The target is a LysR substrate binding domain-containing protein from Marinomonas: MNELWLGACVDEANYVFLLPNRPVLPDPVDIGFLKKPDVSILIDLNGNHWRKIFTIMAKLAAPSYDSWKVFRDKELLTKVGIAFSLDQLRDYRGVVFIVGNTFREGLPVVSSAQEIGEVHTSFVYLPYVWCPYLDYRQFPNILIEALREYILEKKC

The starting binder is a 90-residue helical minibinder: MSEEERERRRRRRRELLRRAREVIRRLRRFIREVRGNPFLLAQAEKLLRTARILYRQGNPEQSGELEQVEFDFKYIQILHRRARRRARRQ

Folding the sequences together gives this model.
């Protein structure tokens, strides 16, 4: 209960992103904000670093790729949850993005995972998706699009 | 808006336009180099379209979108170099 969770809860989230870093939150913050965070407020408090994080999350998670910008701004954190530790995932059954290298000792990439991309890569063994940190220098759009399409294909 | 704020915005706009023009020029050259690779050609053409839109709009608040184009371009240049190395070994 002391561990931060942002956005859609375990029972409702279409996807969960396990992130190594927490954003700066409004002070004081309440439960209403934590369950339905305002992305614009978080971007204002956190700057371009977190705008890029939310943008990549939206590109991966939007129902229609072409609408990712509106999705980021209006719906992202009503459909997606953000966790910050592996322990928070024990009851989540949907697709989880394991972001960056921080968590890979605790949940290693399995040998049967499908590798997506070249130079910058992701690994998929549903429900787990091991992906780069959410920064364009590590996660180019080509990889984002390929990973999104692979996940959507395999979930069917 | 104060005159100081207008001048800062004009400077940011000029820099954005300069960077966009440069990446457009380099993408056009790269497209000629990758004609034989349909995947890289399609990706380069997509980046070129995006860069041209950013240039026409000239909005300094879109510097992050231009930065993304620049990083994606670096990435496809790396993919091209790797593909050429593989072709030479075969």
């Amino acid at each position: 209960m002391n561990e931060l969770w942002l956005g859609a809860c375990v029972d409702e989230a279409n996807y969960v992103f396990l992130l190594p870093n927490r954003p700066v939150l409004p002070d004081p913050v309440d439960i209403g904000f934590l369950k339905k965070p305002d992305v614009s407020i978080l971007i204002d408090l956190n700057g371009n670093h977190w705008r890029k994080i939310f943008t990549i999350m939206a590109k991966l998670a939007a129902p229609s790729y072409d609408s990712w910008k509106v999705f980021r701004d209006k719906e992202l954190l009503t459909k997606v949850g953000i966790a910050f530790s592996l322990d928070q995932l024990r009851d989540y059954r949907g697709v989880v993005f394991i972001v960056g290298n921080t968590f890979r000792e605790g949940l290693p990439v399995v040998s049967s995972a499908q590798e997506i991309g070249e130079v910058h890569t992701s690994f998929v063994y549903l429900p787990y998706v091991w992906c780069p940190y959410l920064d364009y220098r590590q996660f180019p759009n080509i990889l984002i699009e390929a990973l999104r399409e692979y996940i959507l294909e395999k979930k069917c | 808006m104060s005159e100081e704020e207008r001048e800062r915005r004009r400077r940011r706009r000029r820099e954005l336009l300069r960077r966009a023009r440069e990446v457009i020029r380099r993408l056009r050259r790269f497209i000629r180099e990758v004609r034989g690779n349909p995947f890289l050609l399609a990706q380069a053409e997509k980046l070129l379209r995006t860069a041209r839109i950013l240039y026409r709009q000239g909005n300094p608040e879109q510097s992050g979108e231009l930065e993304q184009v620049e990083f994606d371009f670096k990435y496809i240049q790396i993919l091209h170099r790797r593909a050429r190395r593989r072709a030479r070994r075969q």

At the site, the target presents nonpolar surface at Tyr136, Pro140 and Ile142, along with basic residues such as Lys59 and Arg137 and the acidic Glu118 and Glu145. The binder meets it mainly through helix 3, with support from helix 2. Residues below are the binder's unless assigned to the target. Nothing here is measured; all structures and effects on binding are computed predictions.

Ile76→Lys probably makes binding far looser than in the starting design. Ile76, on helix 3, only grazes target Ile142, yet with lysine the binder cannot be placed reliably. A charge may be costly so near this nonpolar patch. The starting sequence remains the working design, on which each variant is built until a better one replaces it.

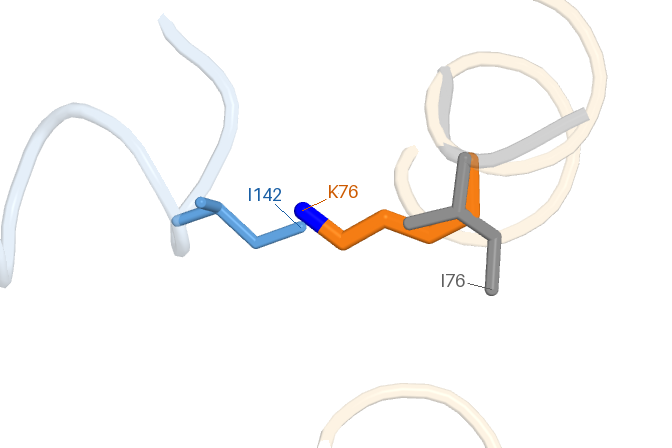
Ile76→Lys overlaid on the earlier pose beside target Ile142, with the old side chain gray, the new orange and the target blue. Only one of the repeated predictions is pictured each time, with dashes for its possible hydrogen bonds; only those that persist from model to model count as bonds in the text.

Checked in silico, Ala42→Arg + Gln43→His + Phe71→Tyr looks like an upgrade. On helix 2, position 42 has no steady contact before or after, and histidine takes over glutamine's place against target Ile142. On helix 3, Tyr71 keeps phenylalanine's contact with target Arg137 and adds target Tyr136. Broader aromatic packing may help, though no substitution is isolated. All three are carried forward.

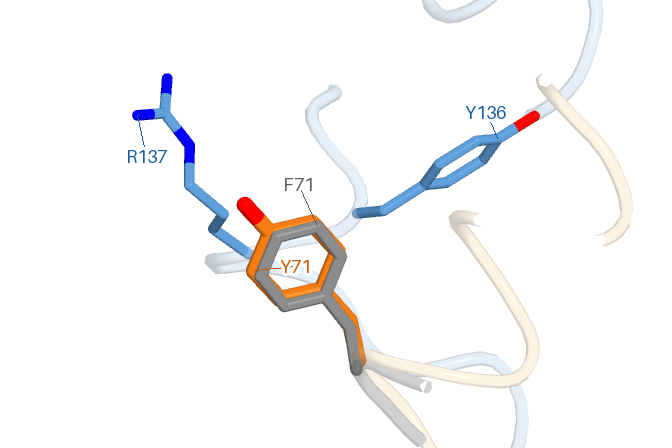
Phe71→Tyr beside target Tyr136 and Arg137.

Glu67→Arg + Tyr75→Gln seems to hurt predicted binding badly, and no dependable complex emerges. In the working design, Glu67 pairs with target Lys52, while Tyr75 hydrogen-bonds to the backbone of target Glu118 and lies against the target's His120, Pro140 and Ile142. Either the charge reversal or the missing ring could unseat helix 3.

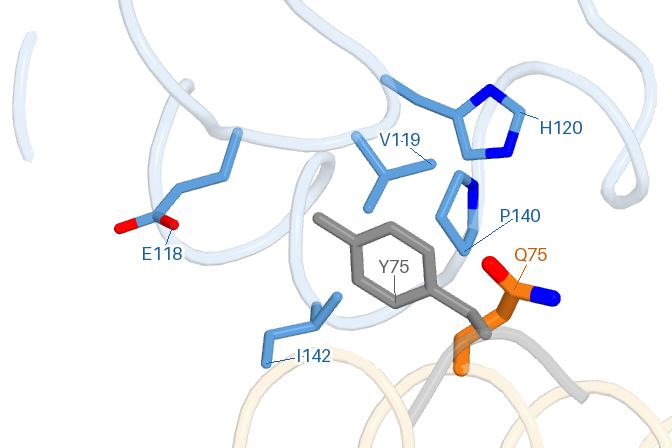
Tyr75→Gln among target Glu118, Val119, His120, Pro140 and Ile142.

Following Tyr71→Ile + Leu79→Val, the binder is expected to hold far less tightly. Both helix 3 positions keep their partners, the target's Tyr136 and Arg137 for one and its Glu118 for the other. Elsewhere, Tyr75 shifts from target His120 toward target Glu118, and contacts with the target's Lys52 and Val119 lapse. Smaller, β-branched side chains may seat the helix less well.

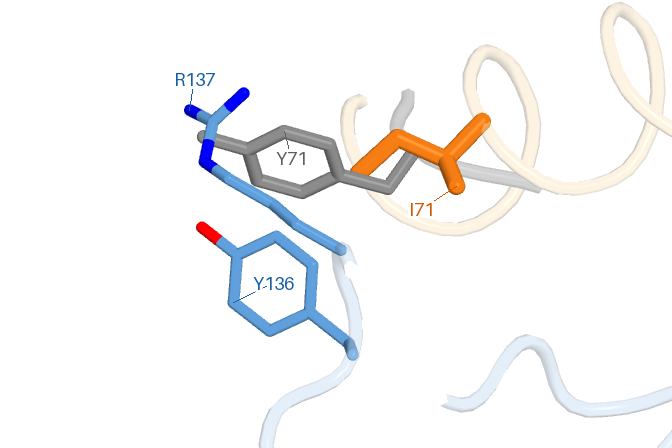
Tyr71→Ile beside target Tyr136 and Arg137.

By the calculations, Ile78→Val appears neutral and is not kept. Either side chain merely brushes target Val119, so the extra carbon probably contributes little.

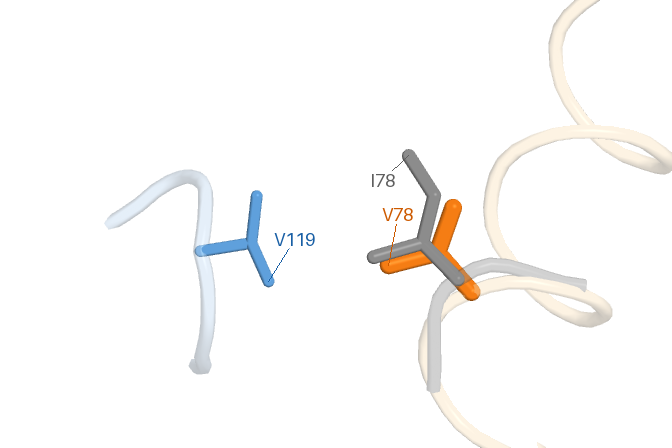
Ile78→Val beside target Val119.

Built from the working design, the Phe39→Leu variant is predicted to be the stronger binder. Phenylalanine on helix 2 scarcely meets target Ile142, whereas leucine settles against it, perhaps fitting where a rigid ring cannot. His43 also gains target Glu145, and Glu67 trades target Lys52 for a hydrogen bond to target Tyr136 and a salt bridge with target Arg137. Leu39 is carried forward.

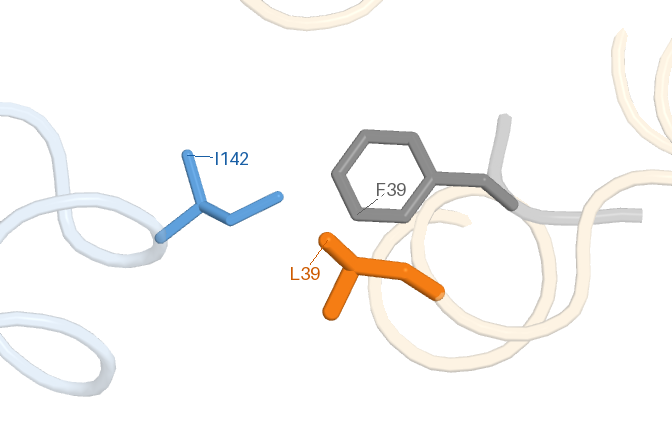
Phe39→Leu beside target Ile142.

His43→Ala probably loosens the modelled complex greatly. Histidine spans the target's Ile142 and Glu145, while alanine reaches only the former, and Leu79 also loses touch with that isoleucine. A methyl group seems too small for this position.

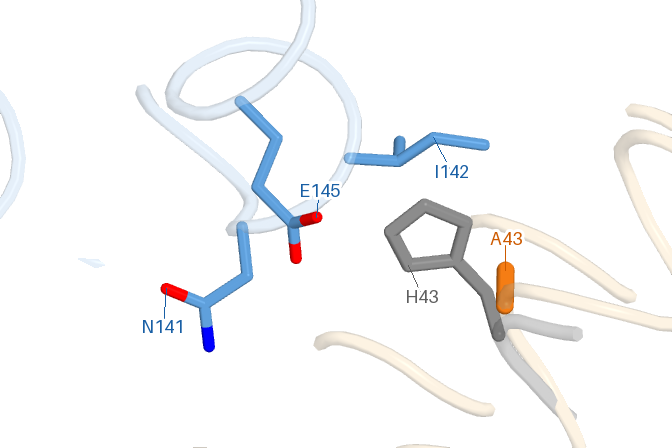
His43→Ala near target Asn141, Ile142 and Glu145.

In silico, Ile76→Arg + Ile78→Met + Arg86→Asn looks like a severe downgrade, with no trustworthy placement. The design puts a charge where Ile76 rests on target Ile142 and removes the arginine that pairs with target Glu118. Either could be responsible, and the effect of Met78 cannot be separated.

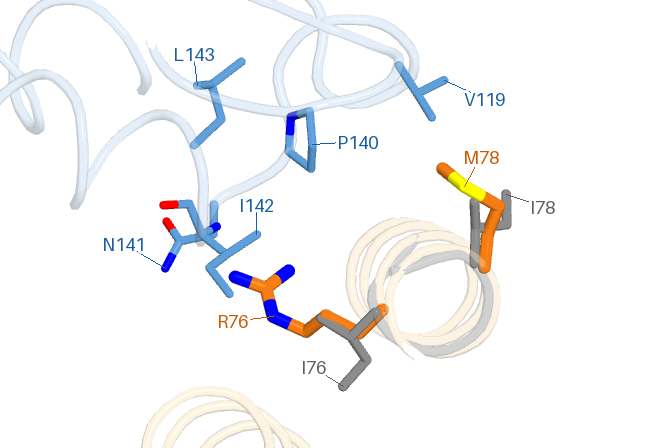
Ile76→Arg + Ile78→Met overlaid on the earlier pose near target Val119, Pro140, Asn141 and Ile142.

Gln68→Glu + Asp72→Asn seems to help predicted binding. On helix 3, Glu68 stays against target Tyr136 and adds a salt bridge with target Lys59. Asn72 preserves the hydrogen bond to the backbone of target Asn141 and also meets target Pro140. In effect, a negative charge moves from a largely uncharged patch to a basic one, which plausibly suits both. The pair enters the working design.

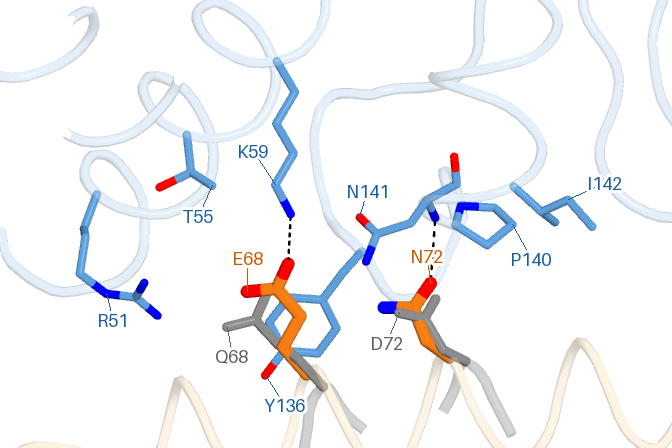
Gln68→Glu + Asp72→Asn near target Lys59, Tyr136, Pro140 and Asn141.

After His43→Val + Glu67→Tyr, binding is expected to be much weaker, and the binder's position becomes uncertain. Valine probably lacks histidine's reach toward target Glu145, and tyrosine cannot replace the salt bridge from Glu67 to target Arg137.

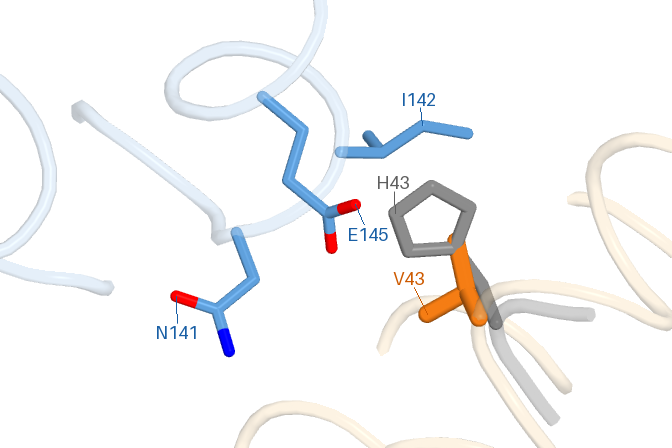
His43→Val near target Asn141, Ile142 and Glu145.

As modelled, Arg42→Tyr + His43→Trp appears to compromise binding severely. Arg42 by now forms a salt bridge with target Glu145, whereas tyrosine finds no lasting partner. Tryptophan retains histidine's contacts and adds target Asn141, but it either fits poorly or fails to offset the lost charge pair.

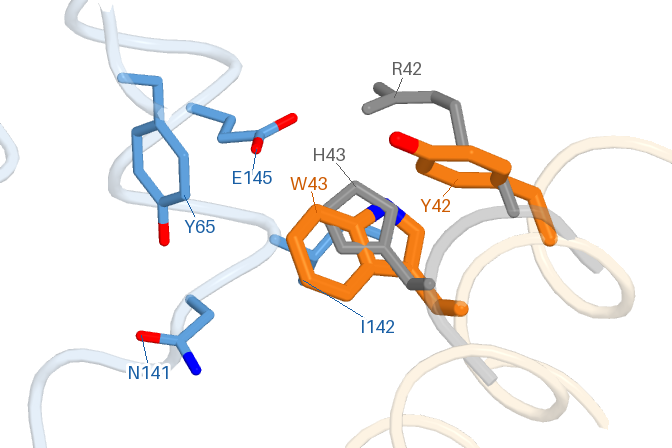
Arg42→Tyr + His43→Trp near target Tyr65, Asn141, Ile142 and Glu145.

The His43→Asn + Glu67→Arg design is computed to be much the weaker binder. Asn43 keeps target Ile142 but loses target Glu145, as does Arg42. Arg67 only skims target Tyr136 and may be repelled by target Arg137, while Glu68 switches from the target's Lys59 to its Arg51.

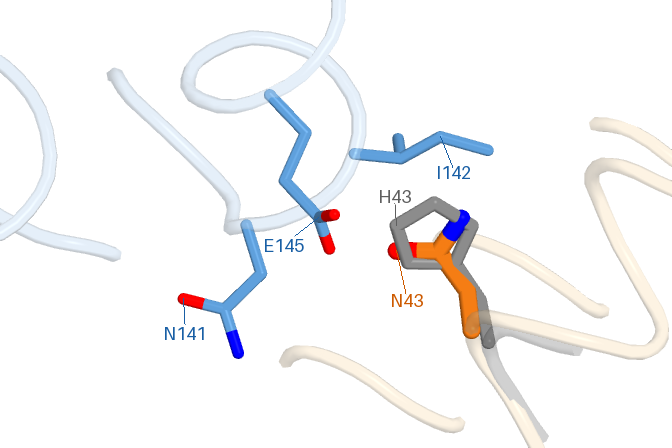
His43→Asn near target Asn141, Ile142 and Glu145.

His43→Lys probably leaves the modelled complex far looser, with no reliable arrangement. Lysine might seem a natural partner for target Glu145, but this position also lies against target Ile142, which may prefer a compact, mostly neutral ring.

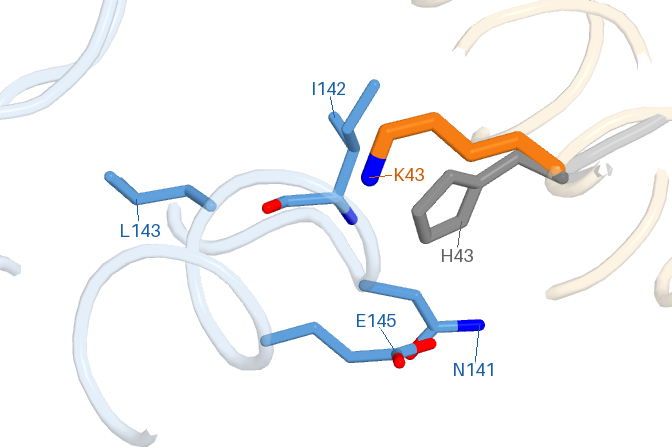
His43→Lys overlaid on the earlier pose near target Asn141, Ile142, Leu143 and Glu145.

Examined computationally, Ile76→Trp + Leu79→His looks like a major downgrade and yields no convincing complex. Ile76 sits at the edge of target Ile142, and Leu79 leans on both that residue and target Glu118. Tryptophan may crowd this space, while histidine makes an aliphatic contact more polar.

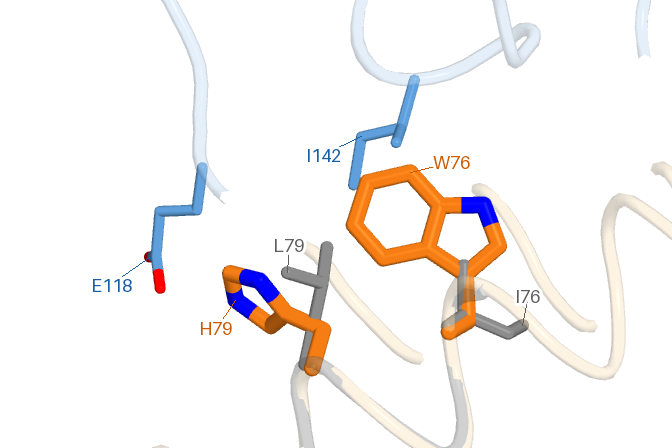
Ile76→Trp + Leu79→His overlaid on the earlier pose near target Glu118 and Ile142.

His43→Pro + Asn72→Asp seems to do great harm to predicted binding. Pro43 hardly reaches target Ile142, Leu39 loses it, and Arg42 parts from target Glu145, consistent with proline disturbing helix 2. Asp72 keeps the backbone hydrogen bond to target Asn141 but brings a charge against target Ile142.

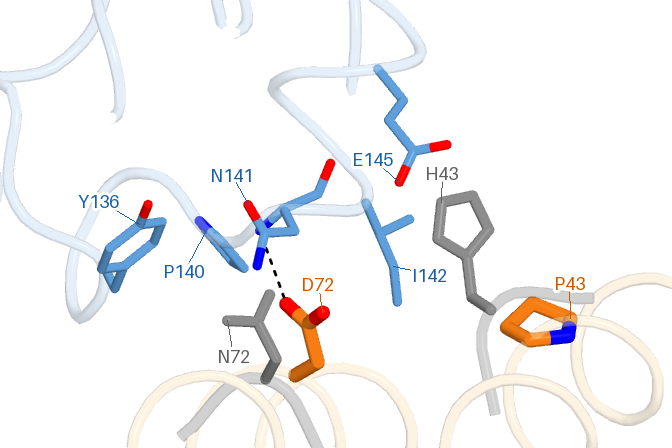
His43→Pro + Asn72→Asp near target Tyr136, Pro140, Asn141, Ile142 and Glu145.

Following Ala20→Leu + Glu65→Asp + Arg89→Gly, the binder is expected to hold about as tightly as the working design, which stays unchanged. Positions 20, on helix 1, and 89, on helix 3, make no steady target contact, and either acid at 65 pairs with target Arg51. Glu67 loses target Tyr136 without evident net cost.

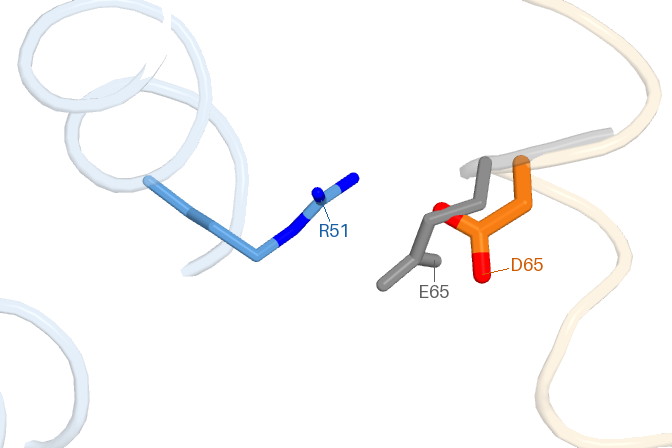
Glu65→Asp beside target Arg51.

In the predictions, Ile76→Val appears neutral and is not adopted. The faint contact with target Ile142 disappears, suggesting that this position need not touch the target, provided it stays modest in size and nonpolar.

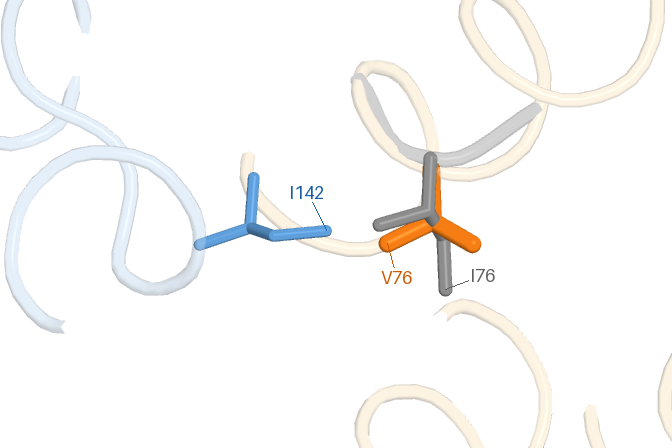
Ile76→Val beside target Ile142.

The Asn72→Val + Arg86→His design is predicted to be a far weaker binder, with no well-defined seat on the target. Valine has no side-chain group to bond with the backbone of target Asn141, and histidine is a poor stand-in for arginine opposite target Glu118. The two effects cannot be told apart.

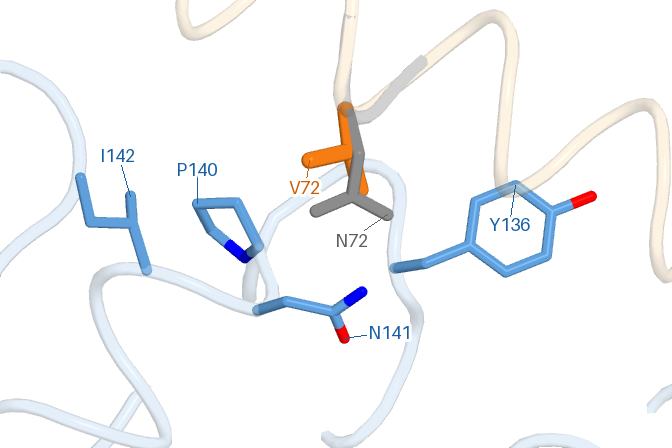
Asn72→Val overlaid on the earlier pose near target Tyr136, Pro140, Asn141 and Ile142.

The best design overall carries Phe39→Leu + Ala42→Arg + Gln43→His + Gln68→Glu + Phe71→Tyr + Asp72→Asn. It is predicted to bind far better than the start, through a confidently modelled interface.

Its sequence is: MSEEERERRRRRRRELLRRAREVIRRLRRFIREVRGNPLLLRHAEKLLRTARILYRQGNPEQSGELEEVEYNFKYIQILHRRARRRARRQ

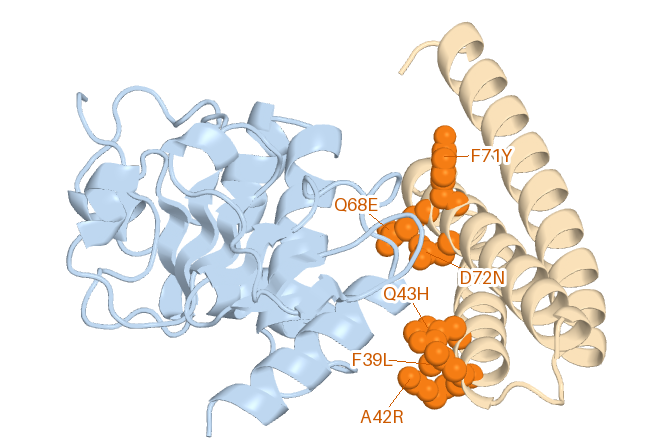
The final complex, with the target pale blue, the binder pale orange and side chains that differ from the start as orange spheres.

The predictions favor a binder that surrounds target Ile142 with Leu39, His43, Tyr75 and Leu79. Single substitutions support leucine at 39 and histidine at 43, and every design that replaces that histidine fares far worse. On evidence from combined substitutions, they also favor tyrosine at 71 and 75, and a hydrogen-bonding asparagine at 72 facing the backbone of target Asn141.

Around this core, the favored charges complement the target's: acids at 65, 67 and 68 for its Arg51, Arg137 and Lys59, and bases at 42 and 46 for its Glu145 and at 82 and 86 for its Glu118. Valine is tolerated at 76 or 78. The predictions argue against positive charge at 43 or 76 and, less directly, against bulk at 76, arginine at 67, proline in helix 2, smaller side chains at 71 and 79, and the loss of Arg86.